Interviewer: A phenylalanine on the target's surface sits beside a stretch rich in acidic side chains. The target is a DUF309 domain-containing protein from a Marinimicrobia bacterium, and the binder is a 74-residue minibinder.

Target: MKLKSEILDKDDLIQEDLFLRGVKAFNERDFFEAHELWEELWSEYNLSDRIFVQGMIQAAVGFYHLFTDNLKGAKSLIQKSLNKLHNGSETIQWSKIHRNIDVEAFVKRLNICLEKLMVISDCSEFNLELVPSIVFTSKSNDG

Starting binder: SEEEELAKAIAKAKKKVRNTPGKIDFNKKNYKWLKKKPQTATNKKTMAANLRRIPELKVELVRLKARLAALQAQ

Structure prediction before any mutation:
């Protein structure tokens, strides 16, 4: 099934590239790069899912703080991320799959991370295996 | 207008120049922090990426400064 990819215009292709590069950076734990790519997407384009992208940015910033030994920043930004990814309550809703990623799994892992962050007193106590990877859910790989 | 589009390009280039030292700093700090953690396969992979990204970002910063200067000369 190739219909949606065949009708994308130039701006949609650029937007998709920024998002996917941000996902790649996030999964490589390059959280500053991920946040910058997604912030460019968020600030330069008229997105129908601005709140979703902002939630992704905040997740990246939260893990940036965790990986730079700032527990307060990590807790704050991951909570803000969850508020946006969990509460798409307006006229635009995220499904369990959005932008071809498994949002449900990502949100579930963010909740686990926040629960742990709320009970530790130092970033060194955090089990880094809990840090999520963003998982693609593809409907076709014949691209 | 061409003047408005140039101003947007300059602002965007300035932001990239301003942010790239932060990317370099993140990779340095993250490497140092992860070095203190158990050396799992995931942590080793991340640390290797940190070390690779630092020189790449330094080269990119030079390119971004040149791009900014070119835009400002128009």
């Amino acid at each position: 099934m190739k219909l949606k990819s065949e009708i994308l215009d130039k701006d949609d292709l650029i937007q998709e590239d920024l998002f996917l590069r941000g996902v790649k950076a996030f999964n490589e734990r390059d959280f500053f790069e991920a946040h910058e790519l997604w912030e460019e997407l968020w600030s330069e384009y008229n997105l129908s899912d601005r709140i979703f992208v902002q939630g992704m940015i905040q997740a990246a910033v939260g893990f940036y703080h965790l990986f730079t030994d700032n527990l307060k920043g990590a807790k704050s930004l991951i909570q803000k991320s969850l508020n946006k990814l969990h509460n798409g309550s307006e006229t635009i809703q995220w499904s369990k799959i959005h932008r071809n990623i498994d949002v449900e799994a990502f949100v579930k892992r963010l909740n686990i991370c926040l629960e742990k962050l709320m009970v530790i007193s130092d970033c060194s106590e955090f089990n880094l295996e809990l840090v999520p990877s963003i998982v693609f859910t593809s409907k076709s790989n014949d691209g | 207008s061409e003047e408005e589009e140039l101003a947007k390009a300059i602002a965007k280039a300035k932001k990239k120049v301003r942010n790239t030292p932060g990317k370099i700093d993140f990779n340095k700090k993250n490497y140092k922090w992860l070095k203190k953690k158990p050396q799992t396969a995931t942590n080793k992979k991340t640390m290797a990426a940190n070390l690779r990204r630092i020189p790449e970002l330094k080269v990119e910063l030079v390119r971004l400064k040149a791009r900014l200067a070119a835009l400002q000369a128009q």

How do they meet?

Designer: That phenylalanine, target F67, lies against the binder's first helix, which also runs past target E33, E36 and E40. The second helix faces target R29 and D30. Nothing here is measured in a lab: every structure and every outcome is a computed prediction.

Interviewer: Binder K16, in the first helix, grazes target E36 and E40. Should K16N bind worse than the starting design?

Designer: Yes, it is predicted to bind far worse. N16 makes no lasting contact, and binder R53 loses its salt bridge to target D30. The lysine's charge probably helps near these glutamates even without close contact.

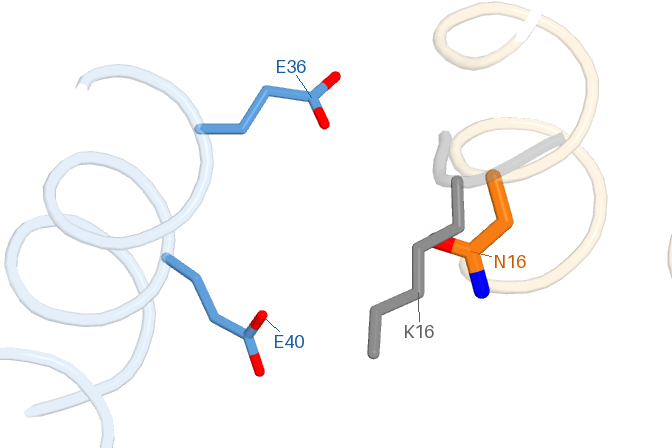
K16N near target E36 and E40, with the old side chain gray, the new one orange and target residues blue. Only one of the repeated predictions is pictured each time, with dashes for its possible hydrogen bonds; the text goes by what most predictions agree on, which may be fewer bonds.

Interviewer: Further along that helix, binder F26 rests against target D30, F31, F32, Y64, F67 and T68. Does F26L improve predicted affinity?

Designer: No, predicted affinity is about equal, so F26 stays. Leucine reaches only target F32 and Y64, which suggests that covering those two rings is enough here.

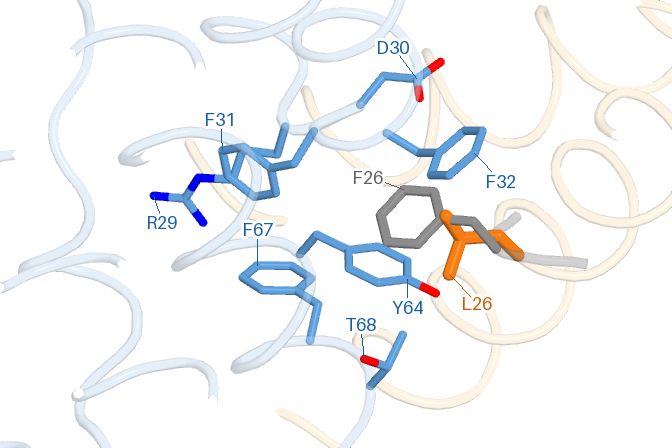
F26L beside target F31, F32, Y64 and F67.

Interviewer: Take K16T, F26L, T42W and R53V together. In the binder's second helix, T42 brushes target R29 and E129, while R53 forms salt bridges with target D30 and E33. Weaker or stronger?

Designer: Far weaker in the prediction, with no reliable placement of the binder. Removing two positive charges opposite an acidic surface is a plausible cause, but the mutations cannot be separated.

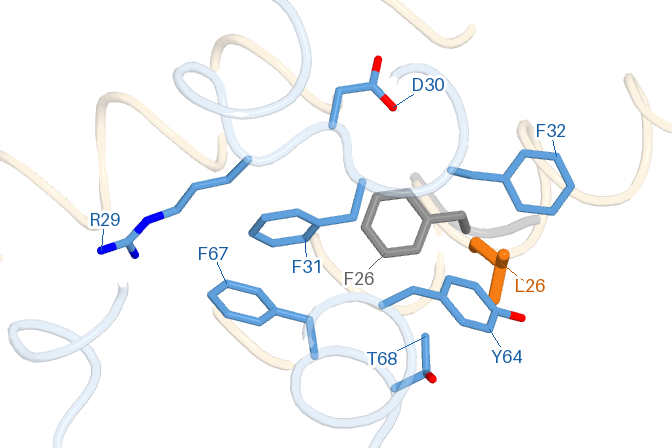
F26L near target F32 and Y64, with the variant laid onto the earlier design's pose.

Interviewer: In the binder's first helix, K12 pairs with target E40, K29 has no regular partner, N30 touches target F67, and W33 covers target F67, C123 and L128. Do K12Y, K29S, N30Y and W33M make binding tighter or looser?

Designer: Looser, as modelled. S29 meets target T68, Y30 meets target R29 and F67, and M33 keeps target F67 and L128. Y12 gives up the salt bridge, which may outweigh the added packing.

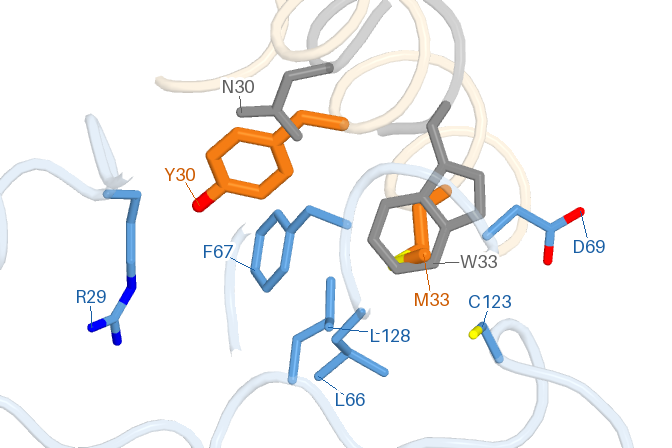
W33M and N30Y with target R29, F67, C123 and L128.

Interviewer: K12E alone changes the binder's partner for target E40. Should it bind worse than the best design so far?

Designer: Yes, the prediction is far worse. The salt bridge disappears and E12 finds no replacement. A glutamate here is probably repelled by the target's acidic helix.

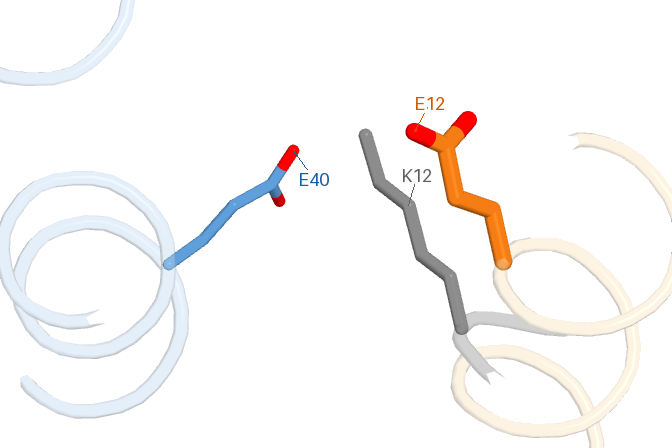
K12E opposite target E40.

Interviewer: In the binder's loop, K37 hydrogen-bonds to the backbone of target S124 and leans on target L128, while T40 skims target E129. Binder K15 just reaches target E39. Do K15N, K37R and T40R, with R53H at the salt-bridging arginine, improve affinity?

Designer: No, computed affinity is poorer. R37 bonds to the backbone of target C123, S124 and F126, but R40 gains nothing, N15 loses touch, and H53 makes neither salt bridge. Those losses may cancel any benefit in the loop.

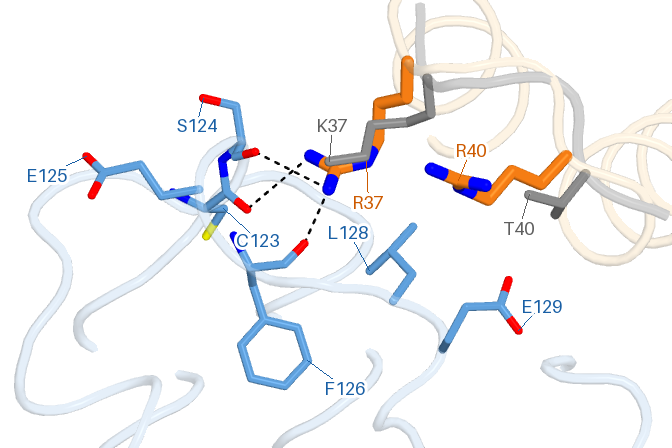
K37R and T40R near target C123, S124, F126, L128 and E129.

Interviewer: Another variant combines K12A, K15R, N27D and K37D. It replaces the lysines facing target E40, E39 and S124, along with binder N27, which lightly touches target D30. Weaker or stronger?

Designer: Much weaker by prediction, and no dependable binding mode emerges. The binder shifts toward negative charge, which likely suits this site poorly.

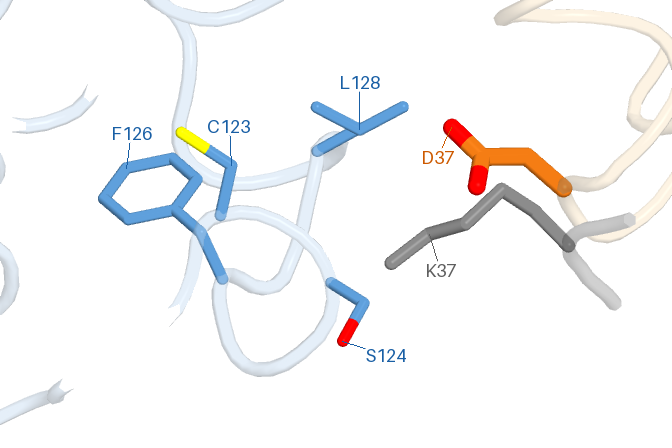
K37D near target S124 and L128.

Interviewer: Binder N19, in the first helix, hydrogen-bonds to target E36. Does N19F bind more tightly or more loosely?

Designer: More loosely, the prediction says. F19 lies against target E36, and binder W33 picks up target L66. A phenyl ring cannot replace the amide's hydrogen bond to a carboxylate, which probably explains the cost.

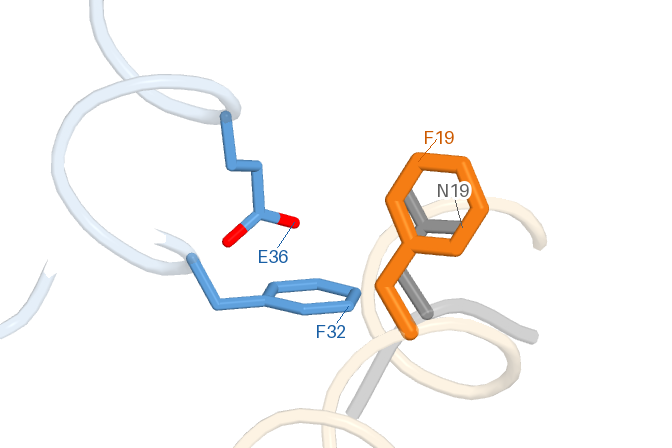
N19F beside target F32 and E36.

Interviewer: Consider K16Y, F26K, K37M and T40P. The old residues face target E36 and E40, the aromatic patch, S124 and L128, and E129, respectively. Should this bind worse?

Designer: Yes, it is expected to bind far worse, and its position on the target is uncertain. A lysine among aromatic rings, the lost charge at 16 or a proline constraining the loop could each contribute.

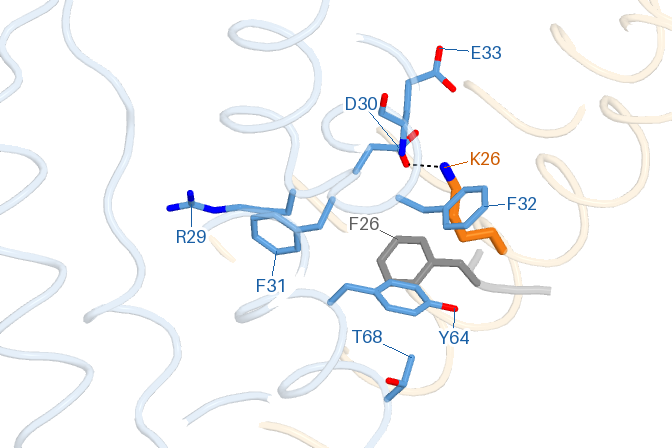
F26K near target F31, F32 and Y64.

Interviewer: Binder K23, in the first helix, lies on target F32 and bridges to target E33 and E36. Does K23M improve affinity when joined by K15R, N19Y and R53K, which also face target acids?

Designer: No, predicted affinity is far poorer, with no trustworthy pose. Methionine cannot form the lysine's salt bridges, and tyrosine may share the drawback of N19F, though neither effect is isolated.

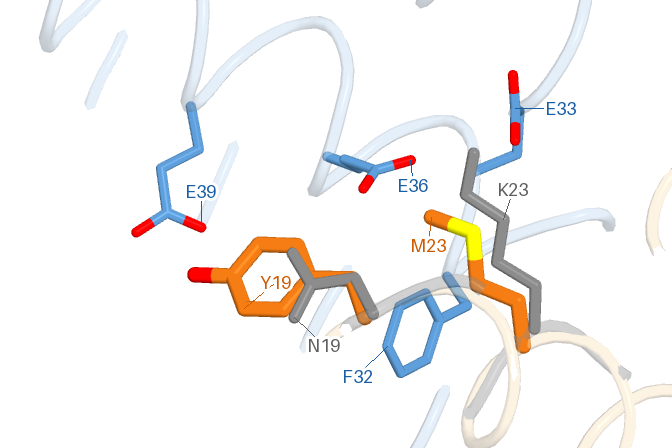
N19Y and K23M near target F32, E33 and E36, with the variant laid onto the earlier design's pose.

Interviewer: K37Q alone replaces the loop lysine that contacts target S124 and L128. Weaker or stronger?

Designer: Stronger in the prediction, so K37Q is carried forward. Q37 only brushes those residues, while binder N30 gains a hydrogen bond to the backbone of target F67 and binder W33 reaches target D69. The benefit may be indirect, through a better seating of the first helix.

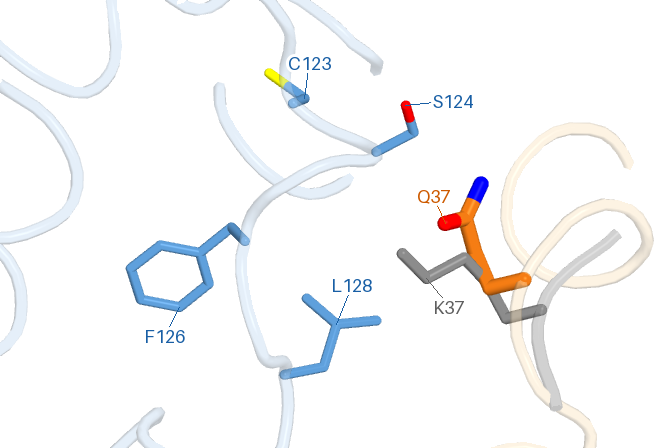
K37Q near target S124 and L128.

Interviewer: In that design, binder N27 and A49 have no stable contacts, T42 grazes target E129, and W33 covers target F67, D69, C123 and L128. Do N27H, W33F, T42S and A49R improve affinity?

Designer: Yes, modelled affinity is better, and all four are kept. F33 holds the same contacts, H27 just reaches target D30, and binder S42 and N43 hydrogen-bond to target R29. R49 forms salt bridges with target E28 and D30, although binder R53 loses its bridge to target E33. The added polar contacts may help, but no single mutation can take the credit.

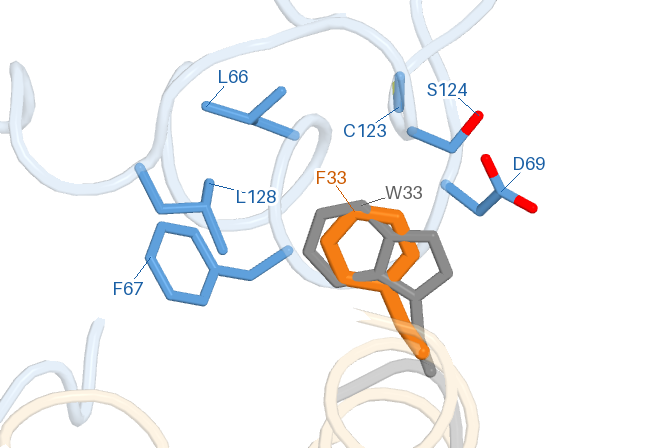
W33F against target F67, D69, C123 and L128.

Interviewer: Now binder N19 bonds to target E36, G22 skims target F32, F26 touches target D30, F32, Y64 and T68, and R53 hardly reaches target D30 and E33. Is binding tighter or looser with N19H, G22N, F26M and R53A?

Designer: Much looser, as computed. H19 keeps the hydrogen bond, N22 meets target F32, M26 retains target F32 and Y64, and A53 has no partner. Binder K12, N30 and F33 lose their links to target E40, the F67 backbone and D69. Perhaps a side chain at the glycine position displaces the helix.

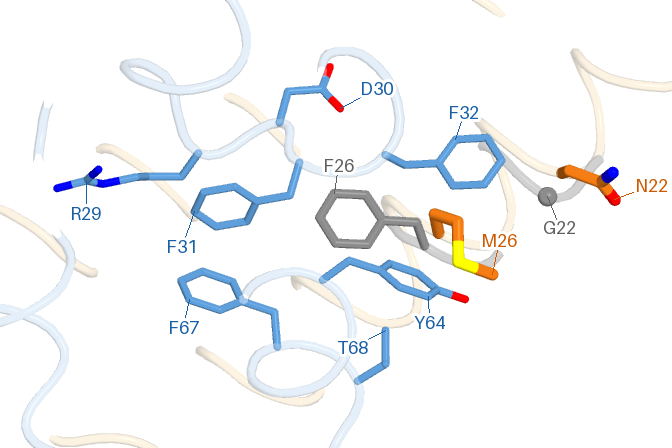
F26M and G22N beside target F32, Y64 and T68.

Interviewer: F26Y adds a hydroxyl to the binder ring touching target D30, F32, Y64 and T68. Should it bind worse than the best design so far?

Designer: No, it is predicted to bind about the same, and F26 stays. Y26 keeps the packing and bonds to the backbone of target R29, while binder H27 bonds to target D30. These hydrogen bonds may only repay the cost of shedding water.

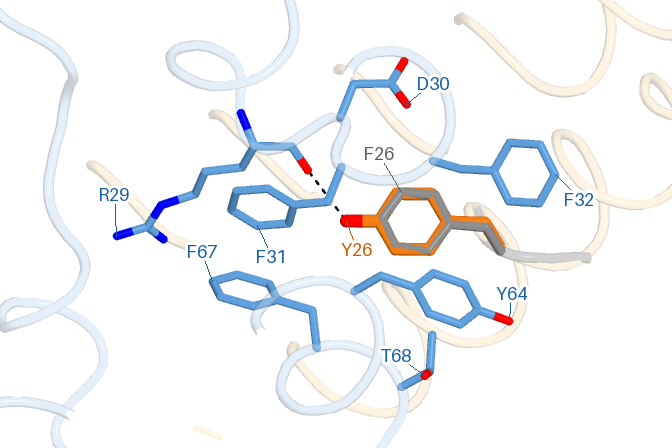
F26Y with target R29, D30, F32, Y64 and T68.

Interviewer: Binder R49, in the second helix, bridges to target E28 and D30. Does R49H improve affinity?

Designer: No, expected affinity is about equal, so R49 remains. H49 touches target D30 and hydrogen-bonds to it, while binder F33 loses target L128. The two salt bridges appear replaceable here.

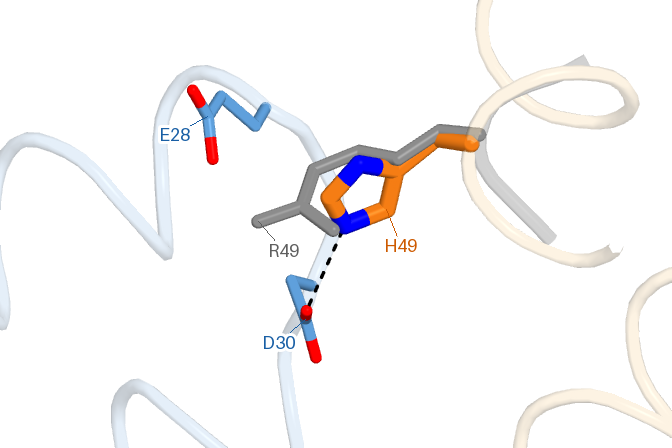
R49H opposite target E28 and D30.

Interviewer: Binder F33, late in the first helix, covers target F67, D69, C123 and L128. Weaker or stronger with F33E?

Designer: Weaker, by prediction. E33 keeps only target D69, placing two negative charges together. Repulsion and lost hydrophobic packing probably both count.

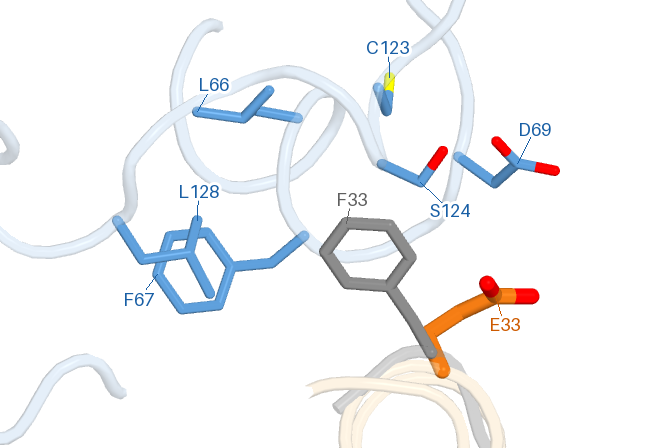
F33E near target F67, D69, C123 and L128.

Interviewer: Suppose that same ring changes by F33Y, alongside N43D, R49H and R53Y. Binder N43 bonds to target R29, R49 pairs with target E28 and D30, and R53 brushes target D30 and E33. Tighter or looser?

Designer: Far looser in the prediction. Y33 retains the packing and bonds to the backbone of target C123, but D43, H49 and Y53 make only glancing contacts. Binder S42 and T46 lose target R29, and binder L34 loses target F67. Since R49H alone is tolerated, the combination probably loosens the second helix's hold.

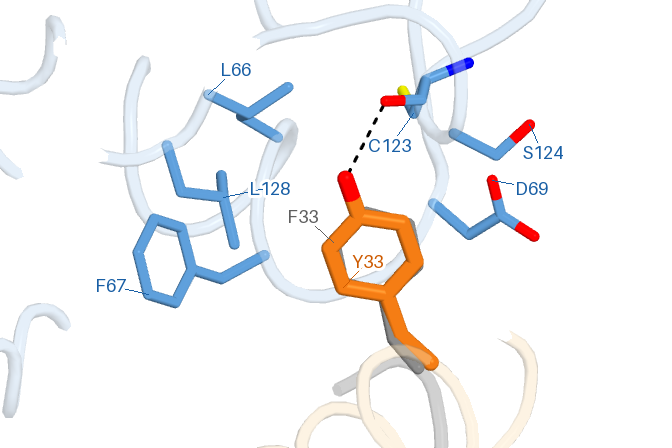
F33Y with target F67, D69, C123 and L128.

Interviewer: Which design comes out best overall?

Designer: The one carrying N27H, W33F, K37Q, T42S and A49R. It is predicted to bind far better than the start, and its interface is modelled with confidence.

Final binder: SEEEELAKAIAKAKKKVRNTPGKIDFHKKNYKFLKKQPQTASNKKTMARNLRRIPELKVELVRLKARLAALQAQ

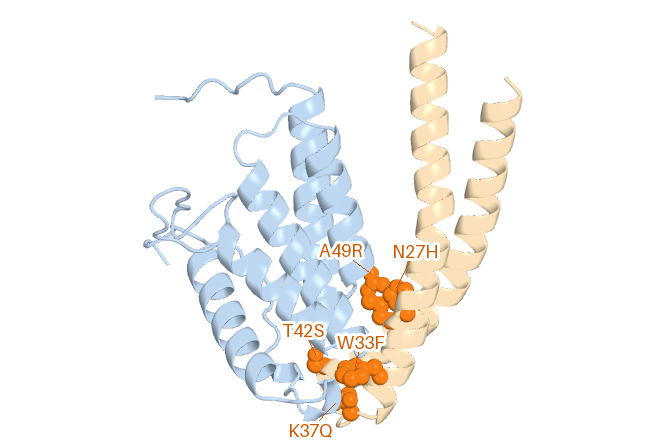
The final complex, with the target pale blue, the binder pale orange and side chains that differ from the start as orange spheres.

Interviewer: What does this target want from a binder?

Designer: The predictions favor positive charge and hydrogen-bond donors along target E33, E36 and E40. Single mutations support binder K12, K16 and N19, while the case for K23 rests on its salt bridges and a combined variant.

They also favor hydrophobic cover at two spots. Binder position 26 accepts phenylalanine, leucine or tyrosine against target F32 and Y64, and an aromatic ring at 33 suits target F67, C123 and L128. In the loop, glutamine at 37 does better than lysine. On the second helix, the favored design has S42, N43 and T46 around target R29, with arginine or histidine at 49 facing target D30.

The predictions argue against acids at binder positions 12 and 33, giving up the lysine at 16, a phenyl ring at 19, and stripping several polar contacts from the second helix at once.